# A minibinder against bacterial arginyl-tRNA synthetase

The starting design is an 81-residue helical minibinder that sits against bacterial arginyl-tRNA synthetase mainly through its fourth and fifth helices. All structures and changes in binding described here are computed, not measured.

Target sequence, possibly a single domain: MLLNVSYTDKRITKKIDEAVGKPFTLKERWAMGGIGSPKLFITETSIGIRNLLILDNNLDQCNIELRPRGIILRFRSLLETYALVIPFYKLTLYKGDIGIYSIYRDHYYVKVKADTKAIQKFFIKLQNYKADNAPTSIDDL

Starting binder sequence: SLEEIVEANAGLSPEERLKILLQAAIEEGVFKNPEKREELAALIREVLGEEQEGKARFLADIVGQPDAEEAFAEFLEILNQ

In silico complex, binder last:
């Protein structure tokens, strides 16, 4: 689910929260050592996302926010912010080439540089959280 | 200054130093000045160090929010439990 999240809209917020859960509390975020990635530099994307990024002046960057049941990958296009909202049951993460992480939801994908310890540590945390907390059946959604 | 507070408490644990720093930041009205917010974010990173970079980034993101002062007051309550 790719959404324009440039301004507060209760309907958009509700759709996101229903898909991936509500934001973690401050206590939970502290206990988890933070829930957001460092700035990620994009190396490749699916066509729909590339068409948005091409409109910007080469700021091929995104960040990932962890939610209880999935992630939100955010990037900018012109003056707007877009969110790729990915429930864990639709999320595929894998390490491709050396120093590259690939993030998939259906036909959407983003590939990012993962060449710092901070970025690698975040992806390890994300993979561990997904393994421990992702639903094992659709009924857990 | 907040920098002086950080230096004066260098012998304390990172969490204790963070509590003192955040209490002083609220008392000094740091959240009413964008330049002082940026300095606070840098000091939070210094206090927590590279081993706690994720926690530092989490708190630095809060520093930039419109409701930062309320969020940090709530966070101090959590740290004091």
């Amino acid at each position: 689910m790719l959404l324009n999240v440039s301004y507060t809209d209760k309907r958009i917020t509700k759709k996101i929260d229903e898909a991936v859960g509500k934001p973690f509390t401050l206590k939970e975020r502290w206990a988890m050592g933070g829930i957001g990635s460092p700035k990620l530099f994009i190396t490749e994307t699916s066509i729909g996302i590339r068409n948005l990024l091409i409109l910007d002046n080469n700021l091929d960057q995104c960040n990932i926010e962890l939610r209880p049941r999935g992630i939100i990958l955010r990037f900018r296009s012109l003056l707007e912010t877009y969110a790729l909202v990915i429930p864990f049951y639709k999320l595929t993460l894998y390490k491709g080439d050396i120093g590259i992480y690939s993030i998939y939801r259906d036909h959407y994908y983003v590939k990012v540089k993962a060449d710092t310890k901070a970025i690698q540590k975040f992806f390890i945390k994300l993979q561990n959280y997904k393994a421990d907390n992702a639903p094992t059946s659709i009924d857990d959604l | 200054s907040l920098e002086e507070i950080v230096e004066a408490n260098a012998g304390l644990s990172p969490e204790e130093r963070l509590k003192i720093l955040l209490q002083a930041a609220i008392e000094e009205g740091v959240f009413k000045n964008p330049e002082k917010r940026e300095e606070l974010a840098a000091l939070i990173r210094e206090v927590l160090g590279e081993e706690q970079e994720g926690k530092a980034r989490f708190l630095a993101d809060i520093v930039g929010q419109p409701d930062a002062e309320e969020a940090f007051a709530e966070f101090l309550e959590i740290l004091n439990q």

Binder residues L18, K55, F58, L59, F75 and L79 surround target W30, which lies in a helix, while binder F58, E74 and I78 cover target L26 nearby. Binder K55 and R57 hydrogen-bond to the backbone of the adjoining target loop, G33 to P38. Each trial alters the parent sequence, meaning the best design so far, and substitutions carry forward only when they improve predicted binding.

## Helix 5 and the target helix

Trial 1 combines E53D in helix 4 with F75Y in helix 5. Binder E53 grazes target A118, and F75 rests on target W30. The change seems to hurt predicted binding badly, and the variant has no reliable pose. A hydroxyl may be unwelcome in the nonpolar cluster, but the two substitutions cannot be judged separately.

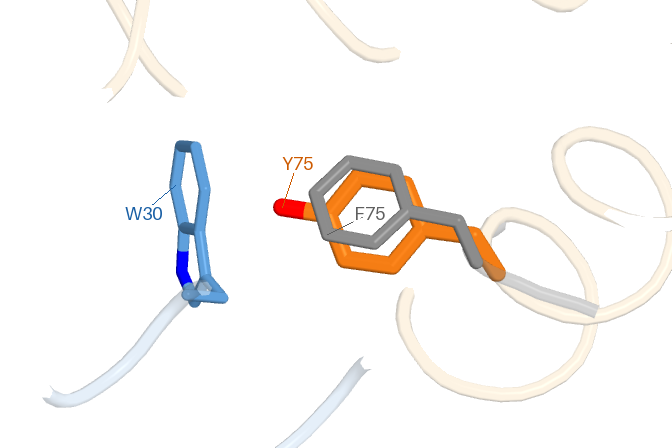
F75Y laid onto the parent's pose beside target W30, with the old side chain gray, the new one orange and the target blue. Only one of the repeated predictions is pictured each time, with dashes for its possible hydrogen bonds; the discussion ignores those that don't recur across predictions.

Trial 2 builds I78K from the parent sequence, replacing a helix 5 residue that lies against target L26 and K27. The variant is predicted to be much the weaker binder. It cannot be placed with confidence, plausibly because lysine removes nonpolar packing and brings a positive charge close to target K27.

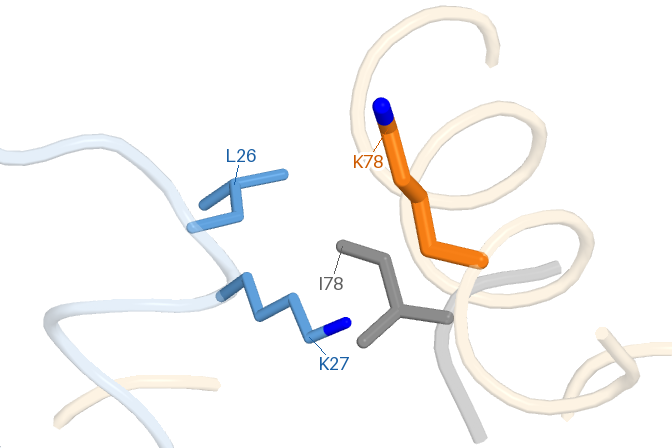
I78K with target L26 and K27.

Trial 3, F75V, trades the ring touching target W30 for a small branched side chain. The modelling classes it as roughly affinity-preserving. V75 touches target L26 instead, while binder I78 loses that contact and binder E51 loses its hydrogen bond to target K121. An aromatic ring appears dispensable here.

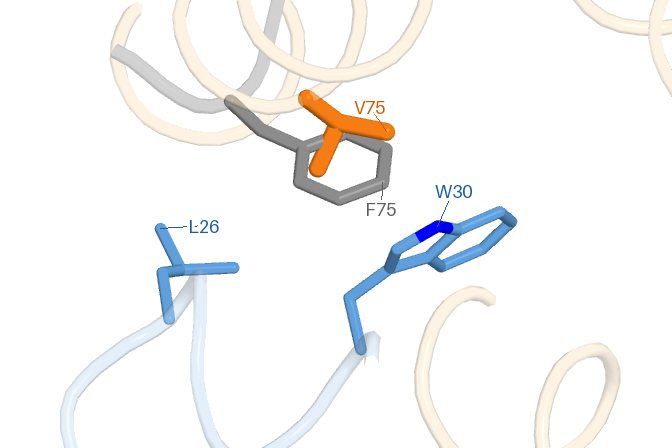
F75V with target L26 and W30.

## Around the junction of helices 3 and 4

Trial 4 makes G54Q in helix 4, where glycine brushes target G33 and G34. Once it is in the sequence, affinity is expected to be far lower. No dependable pose emerges. The helix probably approaches the target loop too closely to leave room for glutamine.

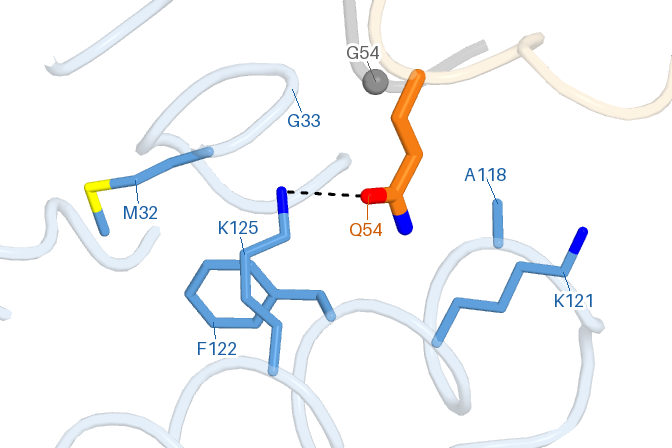
G54Q with target M32, G33, A118, K121, F122 and K125.

Trial 5, E51F, alters a binder loop residue that has a backbone hydrogen bond to target K121. When phenylalanine goes in, predicted affinity falls sharply, and the binder's placement becomes uncertain. A backbone contact does not readily explain this, though a large nonpolar group may suit the loop poorly.

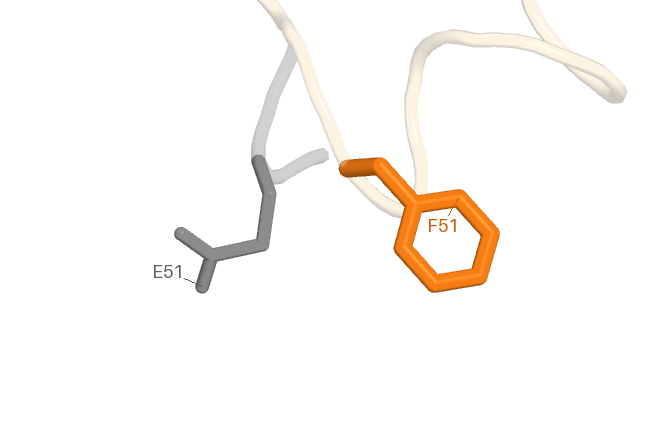
E51F laid onto the parent's pose, with no target residue close enough to draw.

Trial 6 makes L48H in helix 3, where leucine lightly touches target W30. The result is a steep decline in predicted binding, with no trustworthy pose. The leucine may support the nonpolar pocket around the tryptophan in a way the more polar histidine cannot.

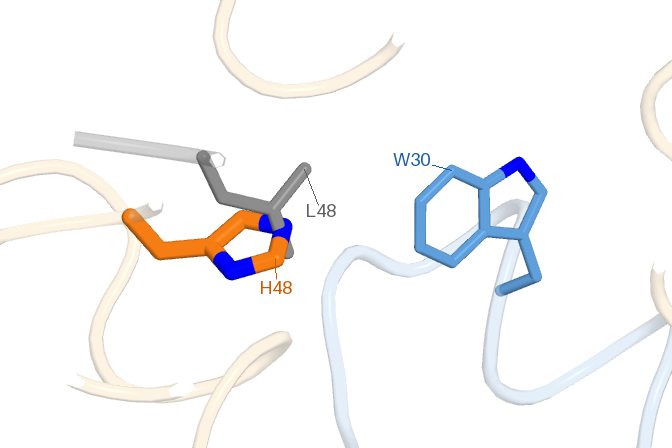
L48H with target W30.

Trial 7, E51D, shortens the loop residue bonded to target K121 while keeping its charge. The change seems to do little to predicted binding. D51 has no lasting target contact, which suggests that polar or acidic character matters more here than the hydrogen bond.

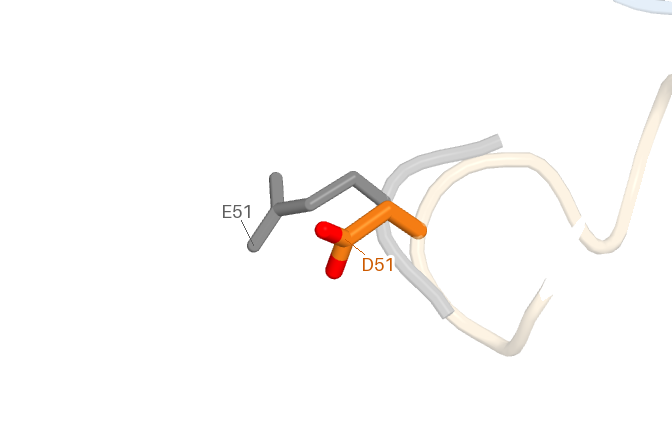
E51D, with no target residue near enough to show.

## Along helices 4 and 5

Trial 8 builds F58E and L79F into the parent sequence. F58 in helix 4 lies against target L26, R29 and W30, and L79 in helix 5 meets target W30. The variant is modelled as a far weaker binder and lacks a reliable pose. Burying a carboxylate is a likely cost, although crowding by F79 could also contribute.

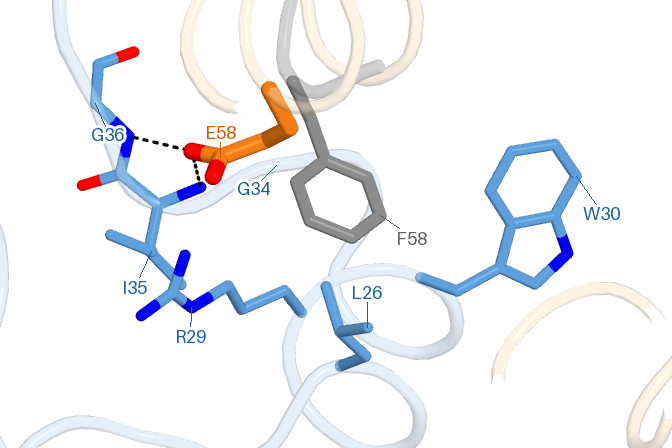
F58E with target L26, R29, W30, G34, I35 and G36.

Trial 9 pairs G54Y, at the glycine skimming target G33 and G34, with I78Y, at the isoleucine against target L26 and K27. The prediction marks the pair as strongly affinity-lowering. No convincing complex results. Crowding at position 54 would agree with G54Q, but either tyrosine could be responsible.

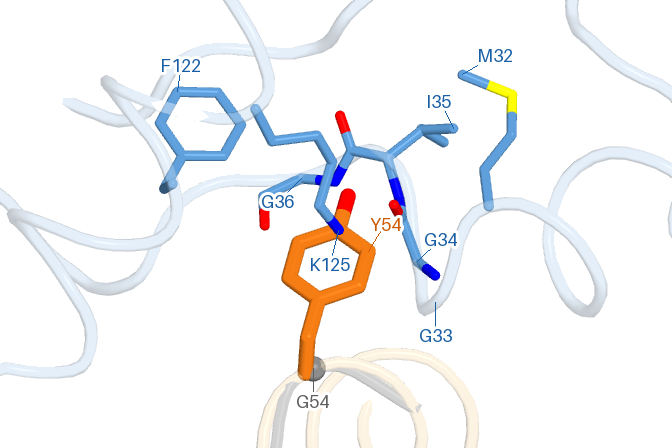
G54Y laid onto the parent's pose, with target M32 through G36, F122 and K125.

Trial 10, F75W, enlarges the ring that meets target W30. With it in the sequence, computed affinity is much lower, and the pose is unresolved. Since valine is tolerated here, the rigid indole is probably too large for the space.

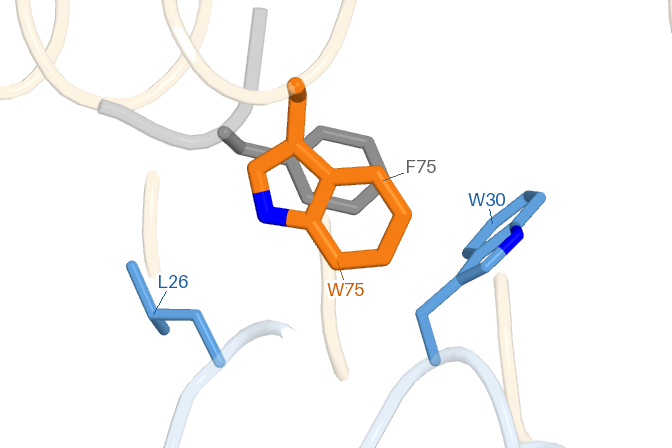
F75W with target L26 and W30.

Trial 11 makes A60V at a helix 4 position with no persistent target contact. When valine goes in, predicted affinity holds about level. V60 also stays clear of the target, which probably explains the tolerance, although binder I78 loses its contact with target L26.

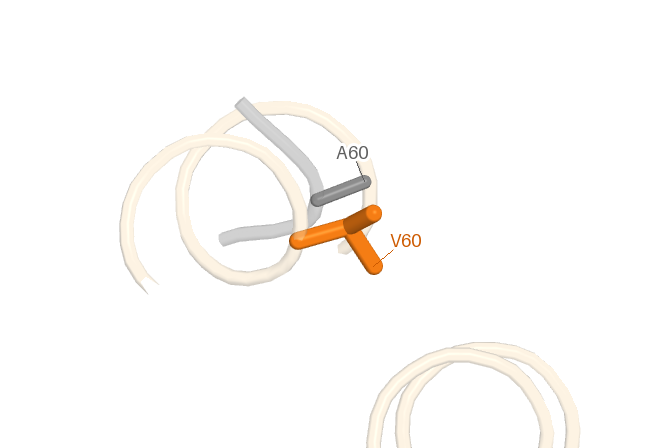
A60V, with no target residue within drawing range.

## Helix 4 and the target loop

Trial 12 makes K55R. The lysine lies against target W30 and G33, and its backbone hydrogen-bonds to that of G33. Introducing arginine improves predicted binding, and this variant becomes the parent sequence. R55 keeps those contacts and adds a hydrogen bond to the backbone of target W30. The gain likely comes from the guanidinium group reaching a carbonyl that lysine does not engage.

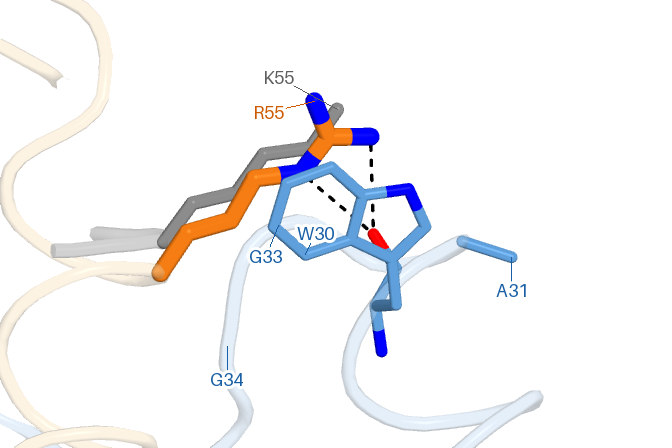
K55R with target W30, A31, G33 and G34.

Trial 13 combines G54Q, beside target G33 and G34, with R55Y, which replaces the arginine bonded to target W30 and G33. The change seems to do heavy damage to predicted binding and leaves no credible pose. G54Q alone is already costly in trial 4, so this says little about tyrosine at position 55.

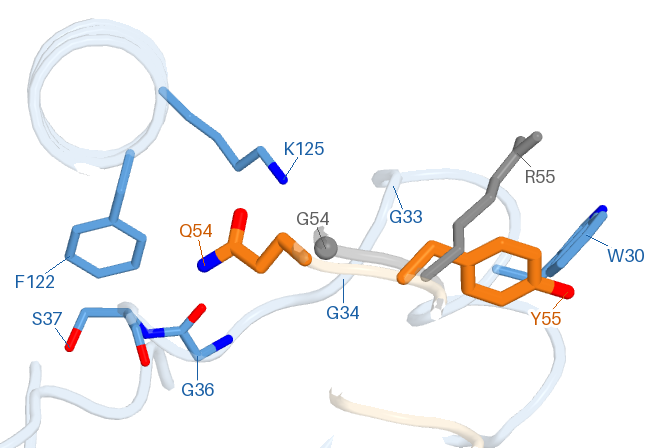
R55Y and G54Q laid onto the parent's pose, with target W30, G33, G34, G36, S37, F122 and K125.

Trial 14 builds R57W from the parent sequence. R57 hydrogen-bonds to the backbone of target G36 and S37 and rests against S37 and P38. The variant is predicted to bind far more weakly. W57 makes no stable target contact, and binder E53 loses contact with target A118, although binder L59 gains contact with target W30. Tryptophan apparently cannot reproduce arginine's flexible, polar hold on the loop.

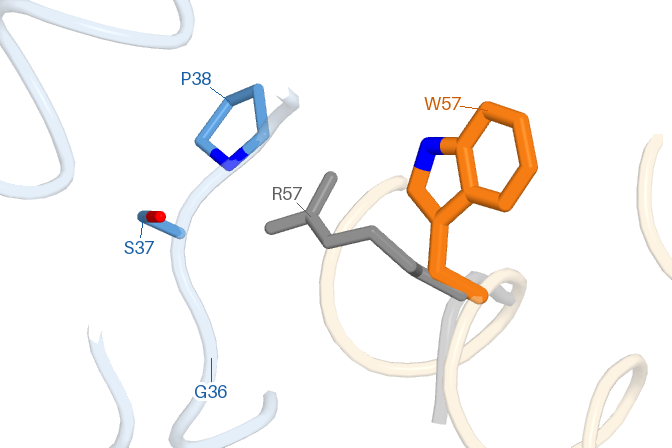
R57W with target G36, S37 and P38.

## The nonpolar patch and its polar edge

Trial 15, F75M, puts a flexible side chain in place of the ring on target W30. It is classed as affinity-enhancing in the prediction and joins K55R in the parent sequence. M75 touches both target L26 and W30. Binder L59 gains contact with target W30, while binder R57 loses its hydrogen bond to target S37. Methionine probably bends to span a gap that valine underfills and the rigid rings fit less well.

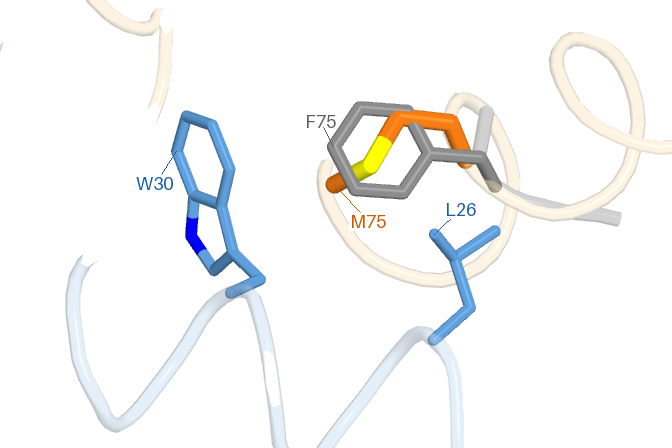
F75M with target L26 and W30.

Trial 16 pairs L22I in helix 2 with I62L in helix 4. Binder L22 has no regular target contact, and I62 only grazes target L26 and R29. Once both are in, expected affinity is higher, and both carry forward. I22 stays off the target, while L62 settles against target L26. Binder R57 regains its bond to target S37, and binder F58 loses contact with target G34. Leucine's shape may cover the patch better, but internal repacking by I22 could also contribute.

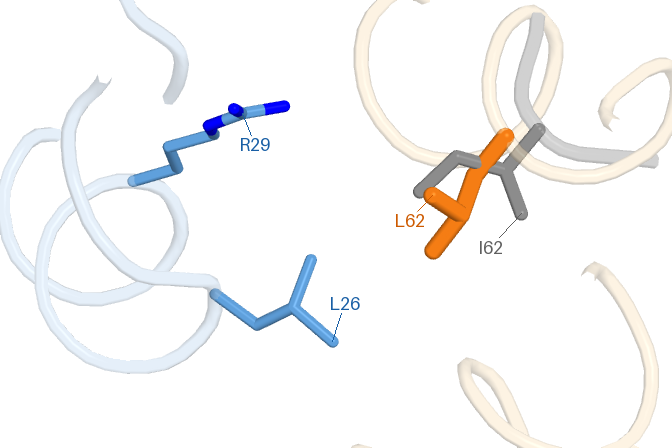
I62L with target L26 and R29.

Trial 17, R57Q, puts a neutral polar residue in place of the arginine that contacts target G36, S37 and P38. When glutamine goes in, predicted affinity drops steeply. Q57 has no sustained target contact, binder E53 parts from target A118, and binder F58 parts from target L26. Together with R57W, this suggests that the site depends on arginine's reach and guanidinium group.

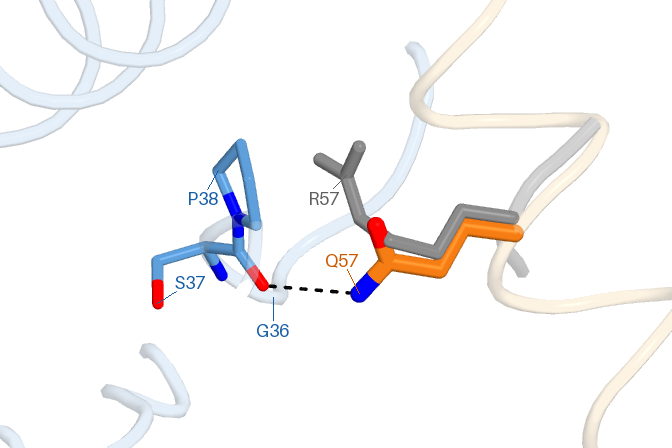
R57Q with target G36, S37 and P38.

## The whole interface

The best design comes from trial 16 and carries L22I, K55R, I62L and F75M. It is predicted to bind far better than the starting design, and its interface is modelled with confidence.

Final binder sequence: SLEEIVEANAGLSPEERLKILIQAAIEEGVFKNPEKREELAALIREVLGEEQEGRARFLADLVGQPDAEEAFAEMLEILNQ

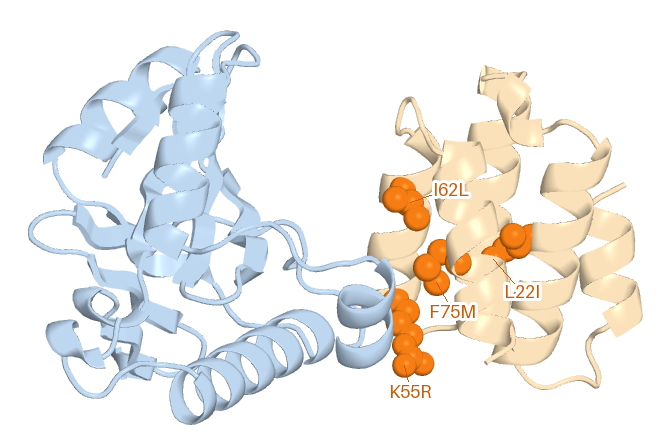
The final complex, with the target pale blue, the binder pale orange and the side chains that differ from the start as orange spheres.

The predictions favor a close-fitting nonpolar pocket around target W30 and L26. Binder L18, L48, L59 and L79 meet the tryptophan, binder L62, E74 and I78 meet the leucine, and F58 and M75 span both. Flexible methionine is the best residue tried at position 75, while leucine at 62 is supported only together with isoleucine at 22. Beside the pocket, the predictions favor arginines at binder positions 55 and 57 to hydrogen-bond with the target backbone, glycine at 54 where the chains come close, and an acidic residue at 51.

They disfavor histidine at 48, lysine at 78, phenylalanine at 51, added bulk at 54 or 75, and tryptophan or glutamine at 57. A charge at 58 also looks unfavorable, though that evidence comes only from a paired substitution.